# Fitting a helical minibinder to an IS200-like transposase domain

How does a small helical protein cover an oily surface that is interrupted by histidines and edged with acids? That was the problem posed by this site on an IS200-like transposase domain-containing protein from Acidobacteriota. Nonpolar groups needed shelter from water, while polar groups needed partners.

The target sequence: MSKTWDDNTFPMAYLVTFRTYGTWLHGDKRGSVSRHQNRFRSPRLPENSVMEHQHASKLKSPPVRLDAKDRRVVENAIREVCKHRGWHIHAINVRTNHVHVVVVVGAIGPDGVLRDFKAYTTRALRNAGYWKHEHSPWVDGGSNRYLWNEESVWYACDYVLNGQGDDLPNF

The starting binder, of 67 residues: MRRRKREIFEEFARKFGFDENPEARRLFEIYFEQFLRNPRLSEEELRRKLERLARFVERSMERERRR

Predicted complex (target, then binder):
């Protein structure tokens, strides 16, 4: 069990992840958590076209995929809210269907961070004319991984910057 | 005392040049504030933690600048 960097109850940083609306991520190789299942009985969902087809038919808009201009707006908005709040970004990666940020916030905790990131990025996309629907371009919730020591922060940064696949096109 | 701990923080910030890098200083300050929540932290322990933290901040700034 790794030691925390400090005796306080607050981690050194958080790995914050949130996903675009309508994109159902079976995410990593270990499966994904459906928002229909917050319990332990079915930790994995089988990938199948019928399930994905049903989810798409209930969407209020097409699934959101961020192109290059969207990704720039989203990243800039996150950097601006962090600057406004006095938070530090160790690493950020905005992909076509999700966002990862390694962020330092002090005592506030991760709950307000995710809300701020979603609110600021949504407003920025709308101001740019890139999102015109009334619903959020983001899925409800997200994940917050607590990073309790220097090594974990370095590993998370490497994951965010180097573990997400190839560079995306400028378009 | 809290004033003395602040003086030690300022000593490390000057030593590592964080006063000339607002982003580095902000990051260093966020972590320092967490140390202050432990009233039993001795001056010797604080110095060890701040040195380790300052090096971490320095490496973070260097890595983040190169991306």
């Amino acid at each position: 069990m790794s030691k925390t960097w400090d005796d306080n109850t607050f981690p050194m940083a958080y790995l914050v992840t949130f996903r675009t609306y309508g994109t159902w991520l079976h995410g990593d190789k270990r499966g994904s958590v459906s928002r229909h299942q917050n319990r332990f009985r079915s930790p994995r969902l089988p990938e199948n076209s019928v399930m994905e087809h049903q989810h798409a038919s209930k969407l209020k808009s097409p699934p959101v995929r961020l192109d290059a201009k969207d990704r720039r707006v989203v990243e800039n908005a996150i950097r601006e809210v962090c600057k406004h709040r006095g938070w530090h970004i160790h690493a950020i990666n905005v992909r076509t269907n999700h966002v990862h940020v390694v962020v330092v916030v002090g005592a506030i905790g991760p709950d307000g961070v995710l809300r701020d990131f979603k609110a600021y990025t949504t407003r920025a996309l709308r101001n740019a004319g890139y999102w015109k629907h009334e619903h959020s371009p983001w899925v409800d919730g997200g994940s917050n991984r607590y990073l309790w020591n220097e090594e974990s922060v370095w590993y998370a940064c490497d994951y965010v910057l180097n573990g997400q696949g190839d560079d995306l096109p400028n378009f | 005392m809290r004033r003395r701990k602040r003086e030690i923080f300022e000593e490390f910030a000057r030593k590592f040049g964080f006063d000339e890098n607002p982003e580095a200083r902000r990051l260093f300050e966020i972590y320092f504030e967490q140390f202050l929540r432990n009233p039993r932290l001795s001056e010797e322990e604080l110095r060890r933690k701040l040195e380790r933290l300052a090096r971490f901040v320095e490496r973070s700034m260097e890595r983040e600048r190169r991306r």

The target offered strands bearing Met12, His88, His90 and Val104, a helix bearing Glu150 and Trp154, and an N-terminal loop with Trp5, Asp6 and Asp7. The binder met it with helices 2 and 3. Nothing here was measured at the bench: every structure and every effect on binding was computed.

## The target's strands and nearby loops

The first replacement was Arg26Asn, in binder helix 2, where the arginine rested against target Gly86. In its presence, predicted binding appeared enhanced, and the variant became the best design so far. The asparagine hydrogen-bonded to the backbone of Gly86. Glycine offers no side chain to grip, so a short amide that engaged its backbone probably made the better partner.

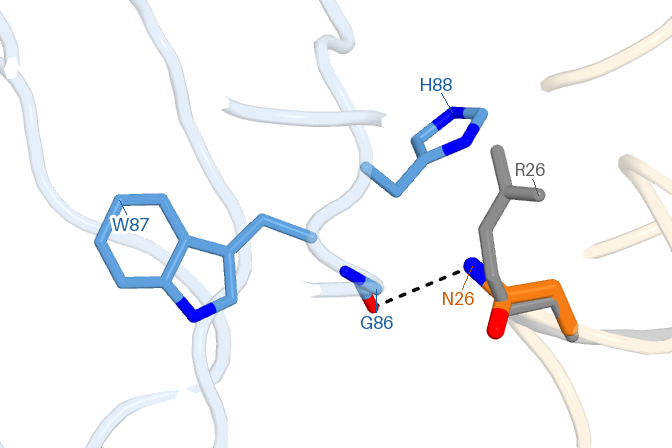
Arg26Asn near target Gly86, Trp87 and His88, with the old side chain in gray, the new in orange and target residues in blue. These views use one predicted model apiece and draw its polar contacts as dashes; the discussion ignores those that don't recur across predictions.

Arg6Glu reversed a charge in binder helix 1, at a position with no lasting target contact. By the prediction, this variant should bind about as well as the best design so far, and it was set aside. Some contacts appeared along helix 2, but the glutamate itself stayed clear of the target, which probably explained the indifference.

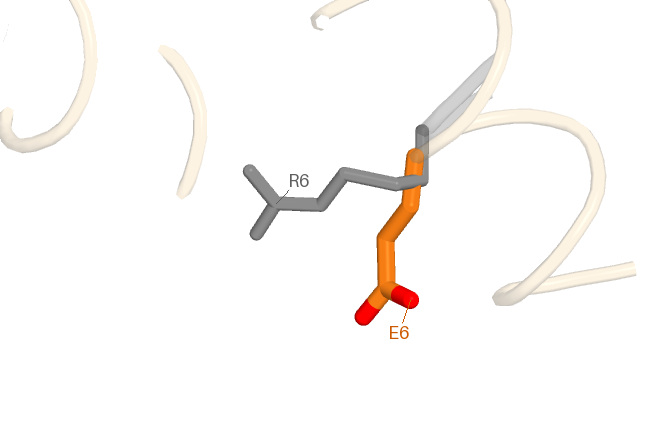
Arg6Glu, with no target residue close enough to be drawn.

Glu23Ile + Ile30Val altered two helix 2 residues that leaned on target His88 and Val104, respectively. With the pair introduced, computed affinity fell, and it was dropped. Both new side chains only grazed those partners, and binder Asn26 lost its hydrogen bond. Shorter reach may have loosened this edge, though neither replacement was tested alone.

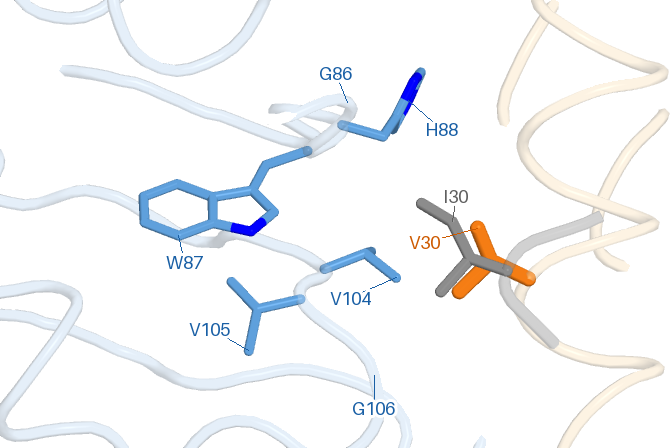
Ile30Val beside target Trp87, Val104 and Val105.

Tyr31Gly removed a helix 2 ring that lay against target Met12 and Val104 and hydrogen-bonded to the Met12 backbone. The predicted result was a large loss relative to the best design so far, and the tyrosine stayed. No reliable bound arrangement emerged. Glycine gave up both nonpolar contact and the hydrogen bond, and its flexibility may also have weakened the helix.

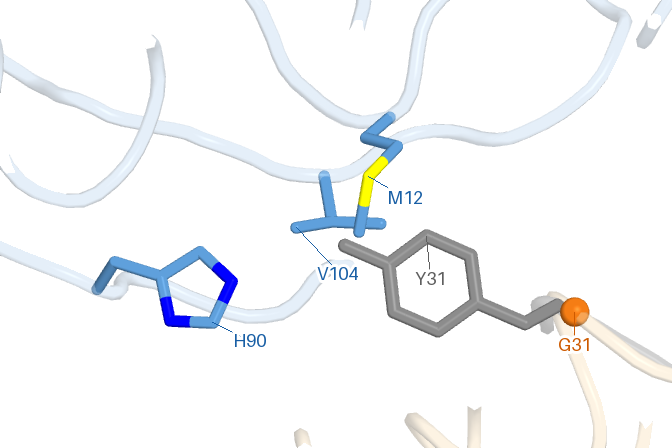
Tyr31Gly laid onto the earlier design's pose, with target Met12, His90 and Val104.

In Glu23Arg + Leu27Val, the binder's original glutamate touched target His88, while its leucine spanned His88, His90 and Val104. Modelled binding appeared sharply diminished, and the pair was discarded. The binder could not be placed with confidence. Valine is shorter than leucine and less comfortable in a helix, but the charge reversal could also have been responsible.

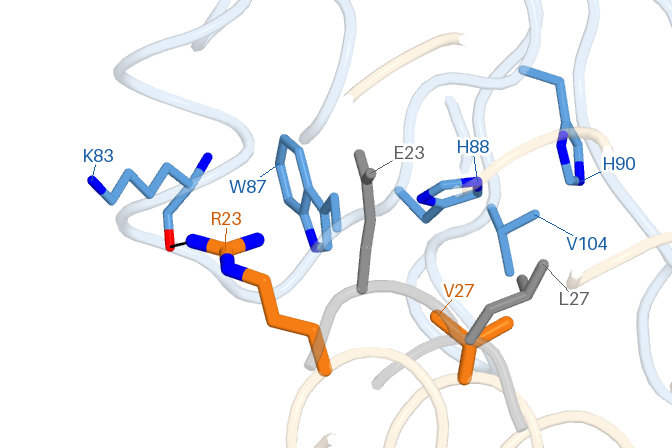
Leu27Val + Glu23Arg near target Lys83, His88, His90 and Val104.

Gln34Arg changed a helix 2 residue that touched target Asn8 and Phe10 and hydrogen-bonded to the former. The variant was expected to bind about as tightly as the best design so far, so glutamine remained. Arginine formed a salt bridge with target Asp7, bonded to the backbones of Pro11 and Gly106, and reached Trp5. The cost of immobilizing and dehydrating a long, charged side chain may have cancelled those gains.

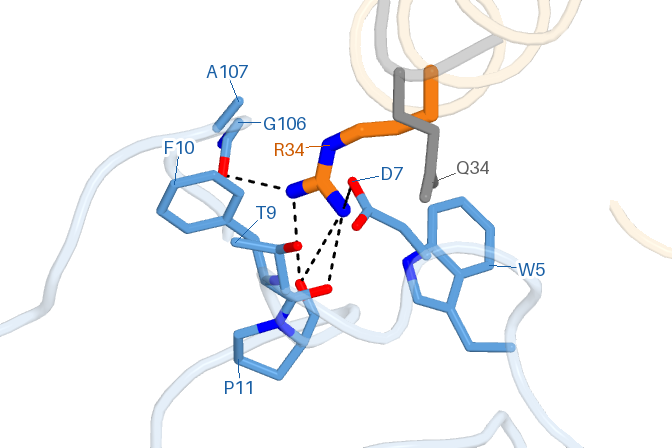
Gln34Arg among target Trp5, Asp7, Phe10, Pro11 and Gly106.

## Around the target's Trp5 and Trp154

Arg52Phe + Glu64His changed binder helix 3, where the arginine paired with target Glu150 and the glutamate hydrogen-bonded to target His88 and His90. With these introduced, predicted affinity rose, and both were carried forward. The phenylalanine settled against target Thr4, Trp5 and Met12, while the new histidine bonded to His88 and lay against His90. Trading an exposed salt bridge for nonpolar contact may have helped, but the two effects could not be separated.

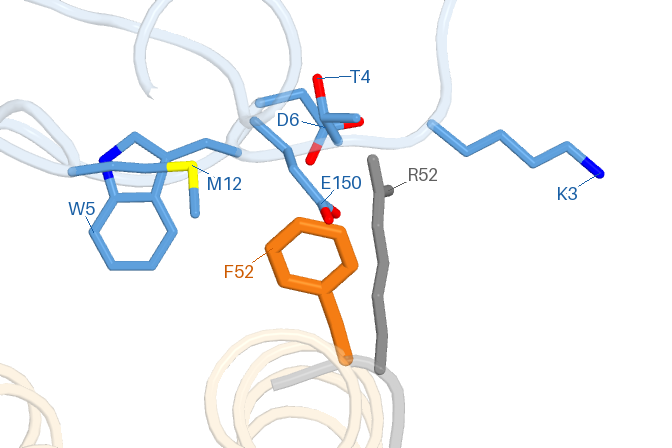
Arg52Phe with target Thr4, Trp5, Met12 and Glu150.

Ser60Ala replaced a helix 3 serine that only brushed target His90 and Trp154. The computed result was parity with the best design so far, and serine was retained at this stage. Alanine made closer contact with Trp154, while binder Arg37 lost touch with target Ala107. A methyl group suits an aromatic face, but any benefit was apparently too small to matter.

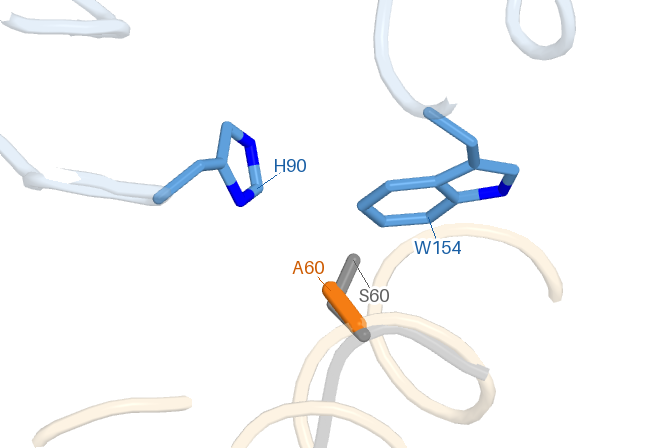
Ser60Ala beside target His90 and Trp154.

Leu27Phe + Arg59Ala replaced the binder leucine lying against target His88 and Val104, and the helix 3 arginine paired with target Glu150. Predicted binding appeared greatly diminished, and neither was kept. There was no dependable model of the complex. The ring may have crowded the strands, or the missing salt bridge may have mattered, or both.

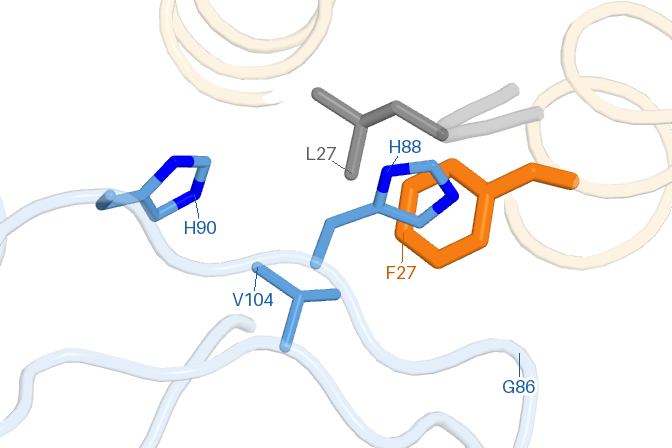
Leu27Phe near target His88, His90 and Val104.

Leu53Lys put a charge in helix 3 where leucine had touched target Trp5. According to the model, this variant should bind about as well as the best design so far, and it was not adopted. Lysine scarcely reached target Met12, and neighboring contacts shifted, with binder Phe52 leaving Met12. The leucine's contact with Trp5 therefore seemed dispensable.

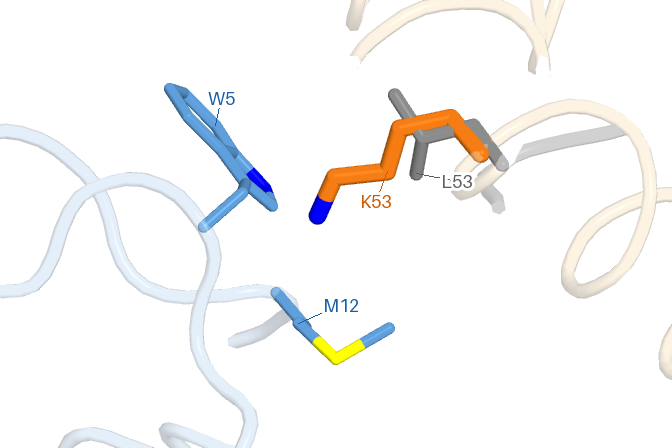
Leu53Lys near target Trp5 and Met12.

Phe35Leu + Ser60Ala + Arg63Phe involved both contacting helices. Binder Phe35 had touched target Trp5 and Phe10, Ser60 had skimmed His90 and Trp154, and Arg63 had lain along Trp154 while pairing with Asp158. With all three introduced, computed affinity rose, giving a new best design so far.

Leu35 kept the Phe10 contact, Ala60 met Trp154, and Phe63 covered Trp154 and Cys157. Better nonpolar coverage of the target helix was a plausible reason. Since Ser60Ala alone had been neutral, the gain probably required at least one of its companions.

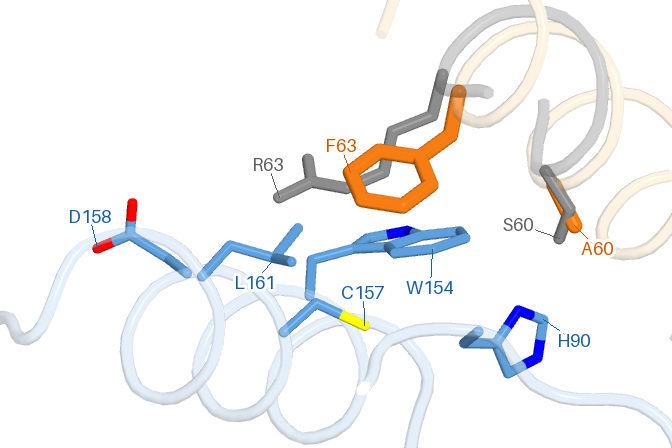
Arg63Phe + Ser60Ala with target His90, Trp154, Cys157 and Asp158.

## The N-terminal loop and the histidine pair

Lys49Ile + Phe52Ala + His64Tyr lay entirely in helix 3. Binder Lys49 had touched target Trp5 and paired with Asp6 and Asp7, Phe52 had covered Lys3 through Trp5 and Met12, and His64 had bonded to His88 and His90. The predicted result was a loss, and the variant was dropped. Tyrosine preserved the bonds to both histidines, but isoleucine only grazed the loop and alanine made no steady contact. That pointed to a weakened hold on the loop, without singling out one replacement.

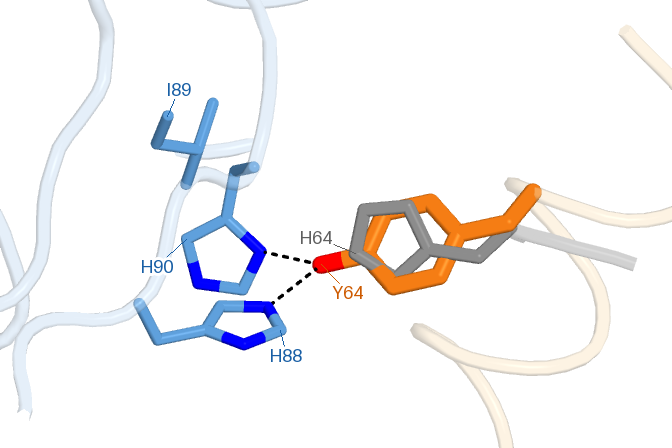
His64Tyr beside target His88, Ile89 and His90.

Glu23Gln removed the charge from the binder residue resting on target His88. Modelled binding appeared essentially unaffected, and glutamate stayed. The similarly shaped glutamine made the same contact, suggesting that the negative charge contributed little.

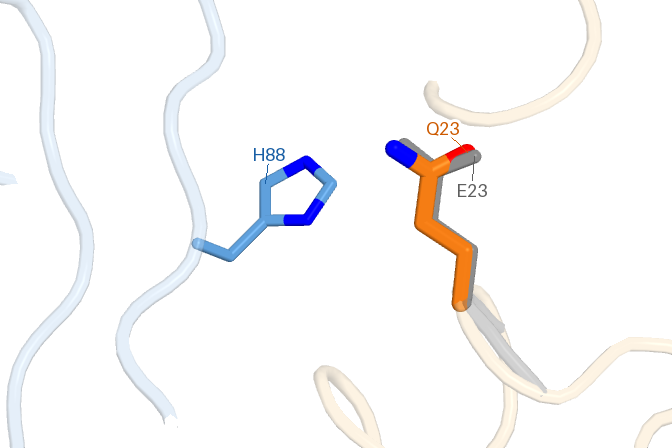
Glu23Gln next to target His88.

Tyr31Trp + Phe52Val + Met61Asn came next. Binder Tyr31 had touched target Phe10, Met12 and Val104 and bonded to the Met12 backbone, Phe52 had spanned the N-terminal loop and Met12, and Met61 had just reached His88. This variant was expected to bind far less tightly than the best design so far, and it was rejected. Its placement was uncertain. Tryptophan is bulkier than tyrosine and lacks its hydroxyl, which may have spoiled the fit, but the other replacements could have shared the blame.

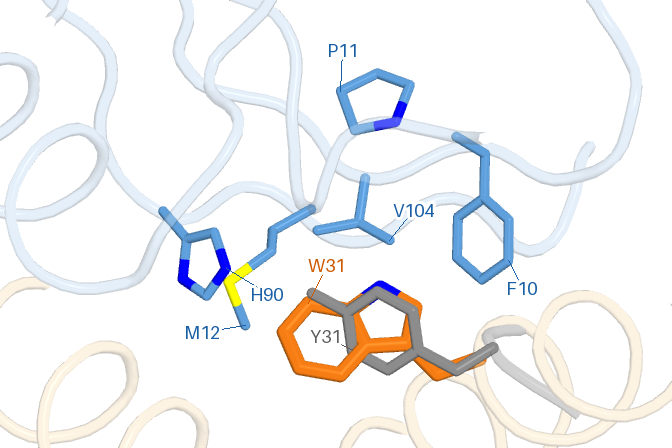
Tyr31Trp near target Phe10, Met12, His90 and Val104.

Lys49Glu + Arg59Val replaced two positive binder residues, the lysine paired with target Asp6 and Asp7 and the arginine with target Glu150. With these introduced, predicted affinity fell steeply, and both original residues stayed. Glutamate made only glancing contact with target Trp5 and Asn8, and valine touched Trp154. The salt bridges at both positions were gone, and a negative charge near the acidic loop probably added repulsion.

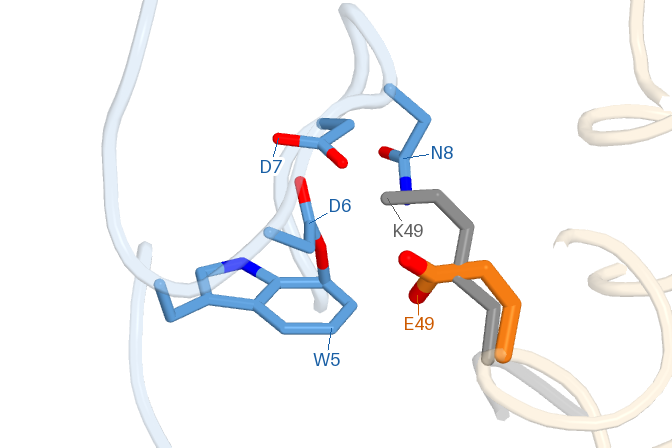
Lys49Glu with target Trp5, Asp6, Asp7 and Asn8.

Glu29Gly + Phe52Arg + His64Glu changed a helix 2 residue with no steady target contact and restored two starting residues. Binder Phe52 had covered the N-terminal loop and target Met12, and His64 had bonded to target His88 and His90. The computed result was parity with the best design so far, which stayed in place.

Gly29 made no steady contact, Arg52 touched only target Thr4, and Glu64 bonded to both histidines. Binder Tyr31 and Gln34 picked up target Trp5, perhaps compensating for the missing ring. The earlier advantage of Arg52Phe + Glu64His thus seemed to depend on the surrounding sequence.

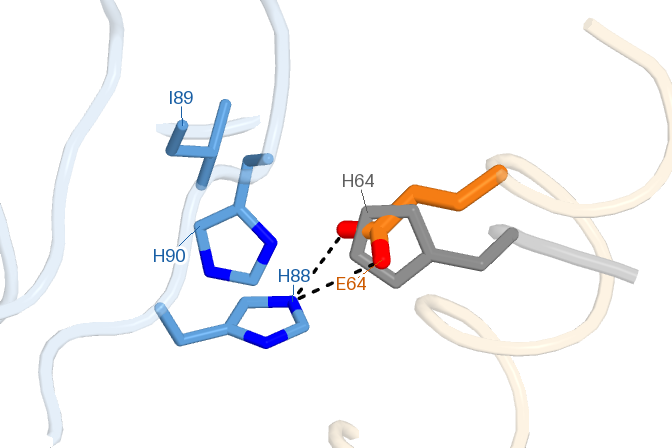
His64Glu beside target His88, Ile89 and His90.

Ile30Pro replaced the helix 2 isoleucine nestled against target Trp87, Val104 and Val105. Predicted binding appeared severely diminished, and isoleucine was kept. No trustworthy pose was found. Proline lacks the backbone NH that a helix relies on, so it probably distorted helix 2 as well as giving up nonpolar contact.

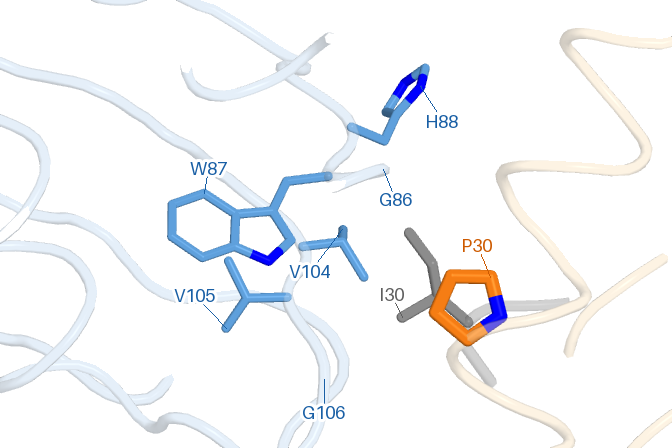
Ile30Pro laid onto the earlier design's pose, with target Trp87, Val104 and Val105.

## The interface as a whole

The overall best design carried Arg26Asn + Phe35Leu + Arg52Phe + Ser60Ala + Arg63Phe + Glu64His. It was predicted to bind far better than the start, with a confidently modelled interface.

Its sequence: MRRRKREIFEEFARKFGFDENPEARNLFEIYFEQLLRNPRLSEEELRRKLEFLARFVERAMEFHRRR

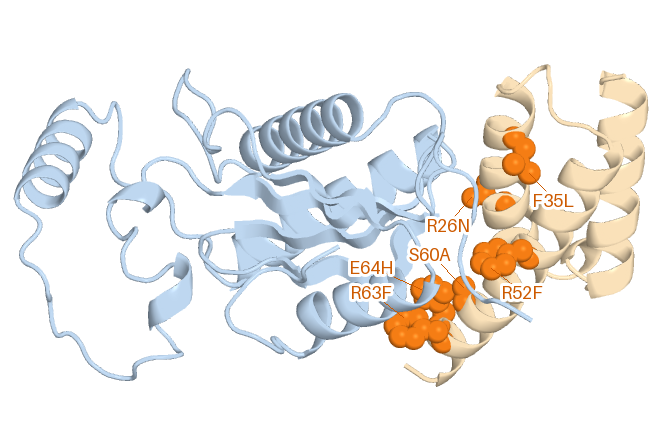
The final complex, with the target in pale blue, the binder in pale orange and side chains that differ from the start as orange spheres.

On binder helix 2, the predictions favored tyrosine at 31, covering target Met12 and Val104 while bonding to the backbone, and asparagine at 26 for the Gly86 backbone. Medium-sized aliphatic side chains, Leu27 and Ile30, suited the surface around target Val104.

On helix 3, they favored positive charges at 49 and 59, facing target Asp6, Asp7 and Glu150, although neither position was changed alone. Nonpolar coverage of target Trp154 came from binder Ala60 and Phe63, together with Phe56, which was never varied. Binder Phe52 fitted against target Trp5 and Met12 but was not indispensable. At 64, both histidine and glutamate served as hydrogen-bonding partners for the target's histidine pair.

The predictions argued against glycine at 31, proline at 30, resizing the leucine at 27 and placing an acid beside the acidic loop, the last two on the evidence of combined replacements. Extra polar contacts at the rim, such as those of binder Arg34, brought no expected gain. What the predictions favored overall was two intact helices with closely fitted nonpolar side chains, hydrogen bonds to exposed target backbone, and positive charges facing the target's acids.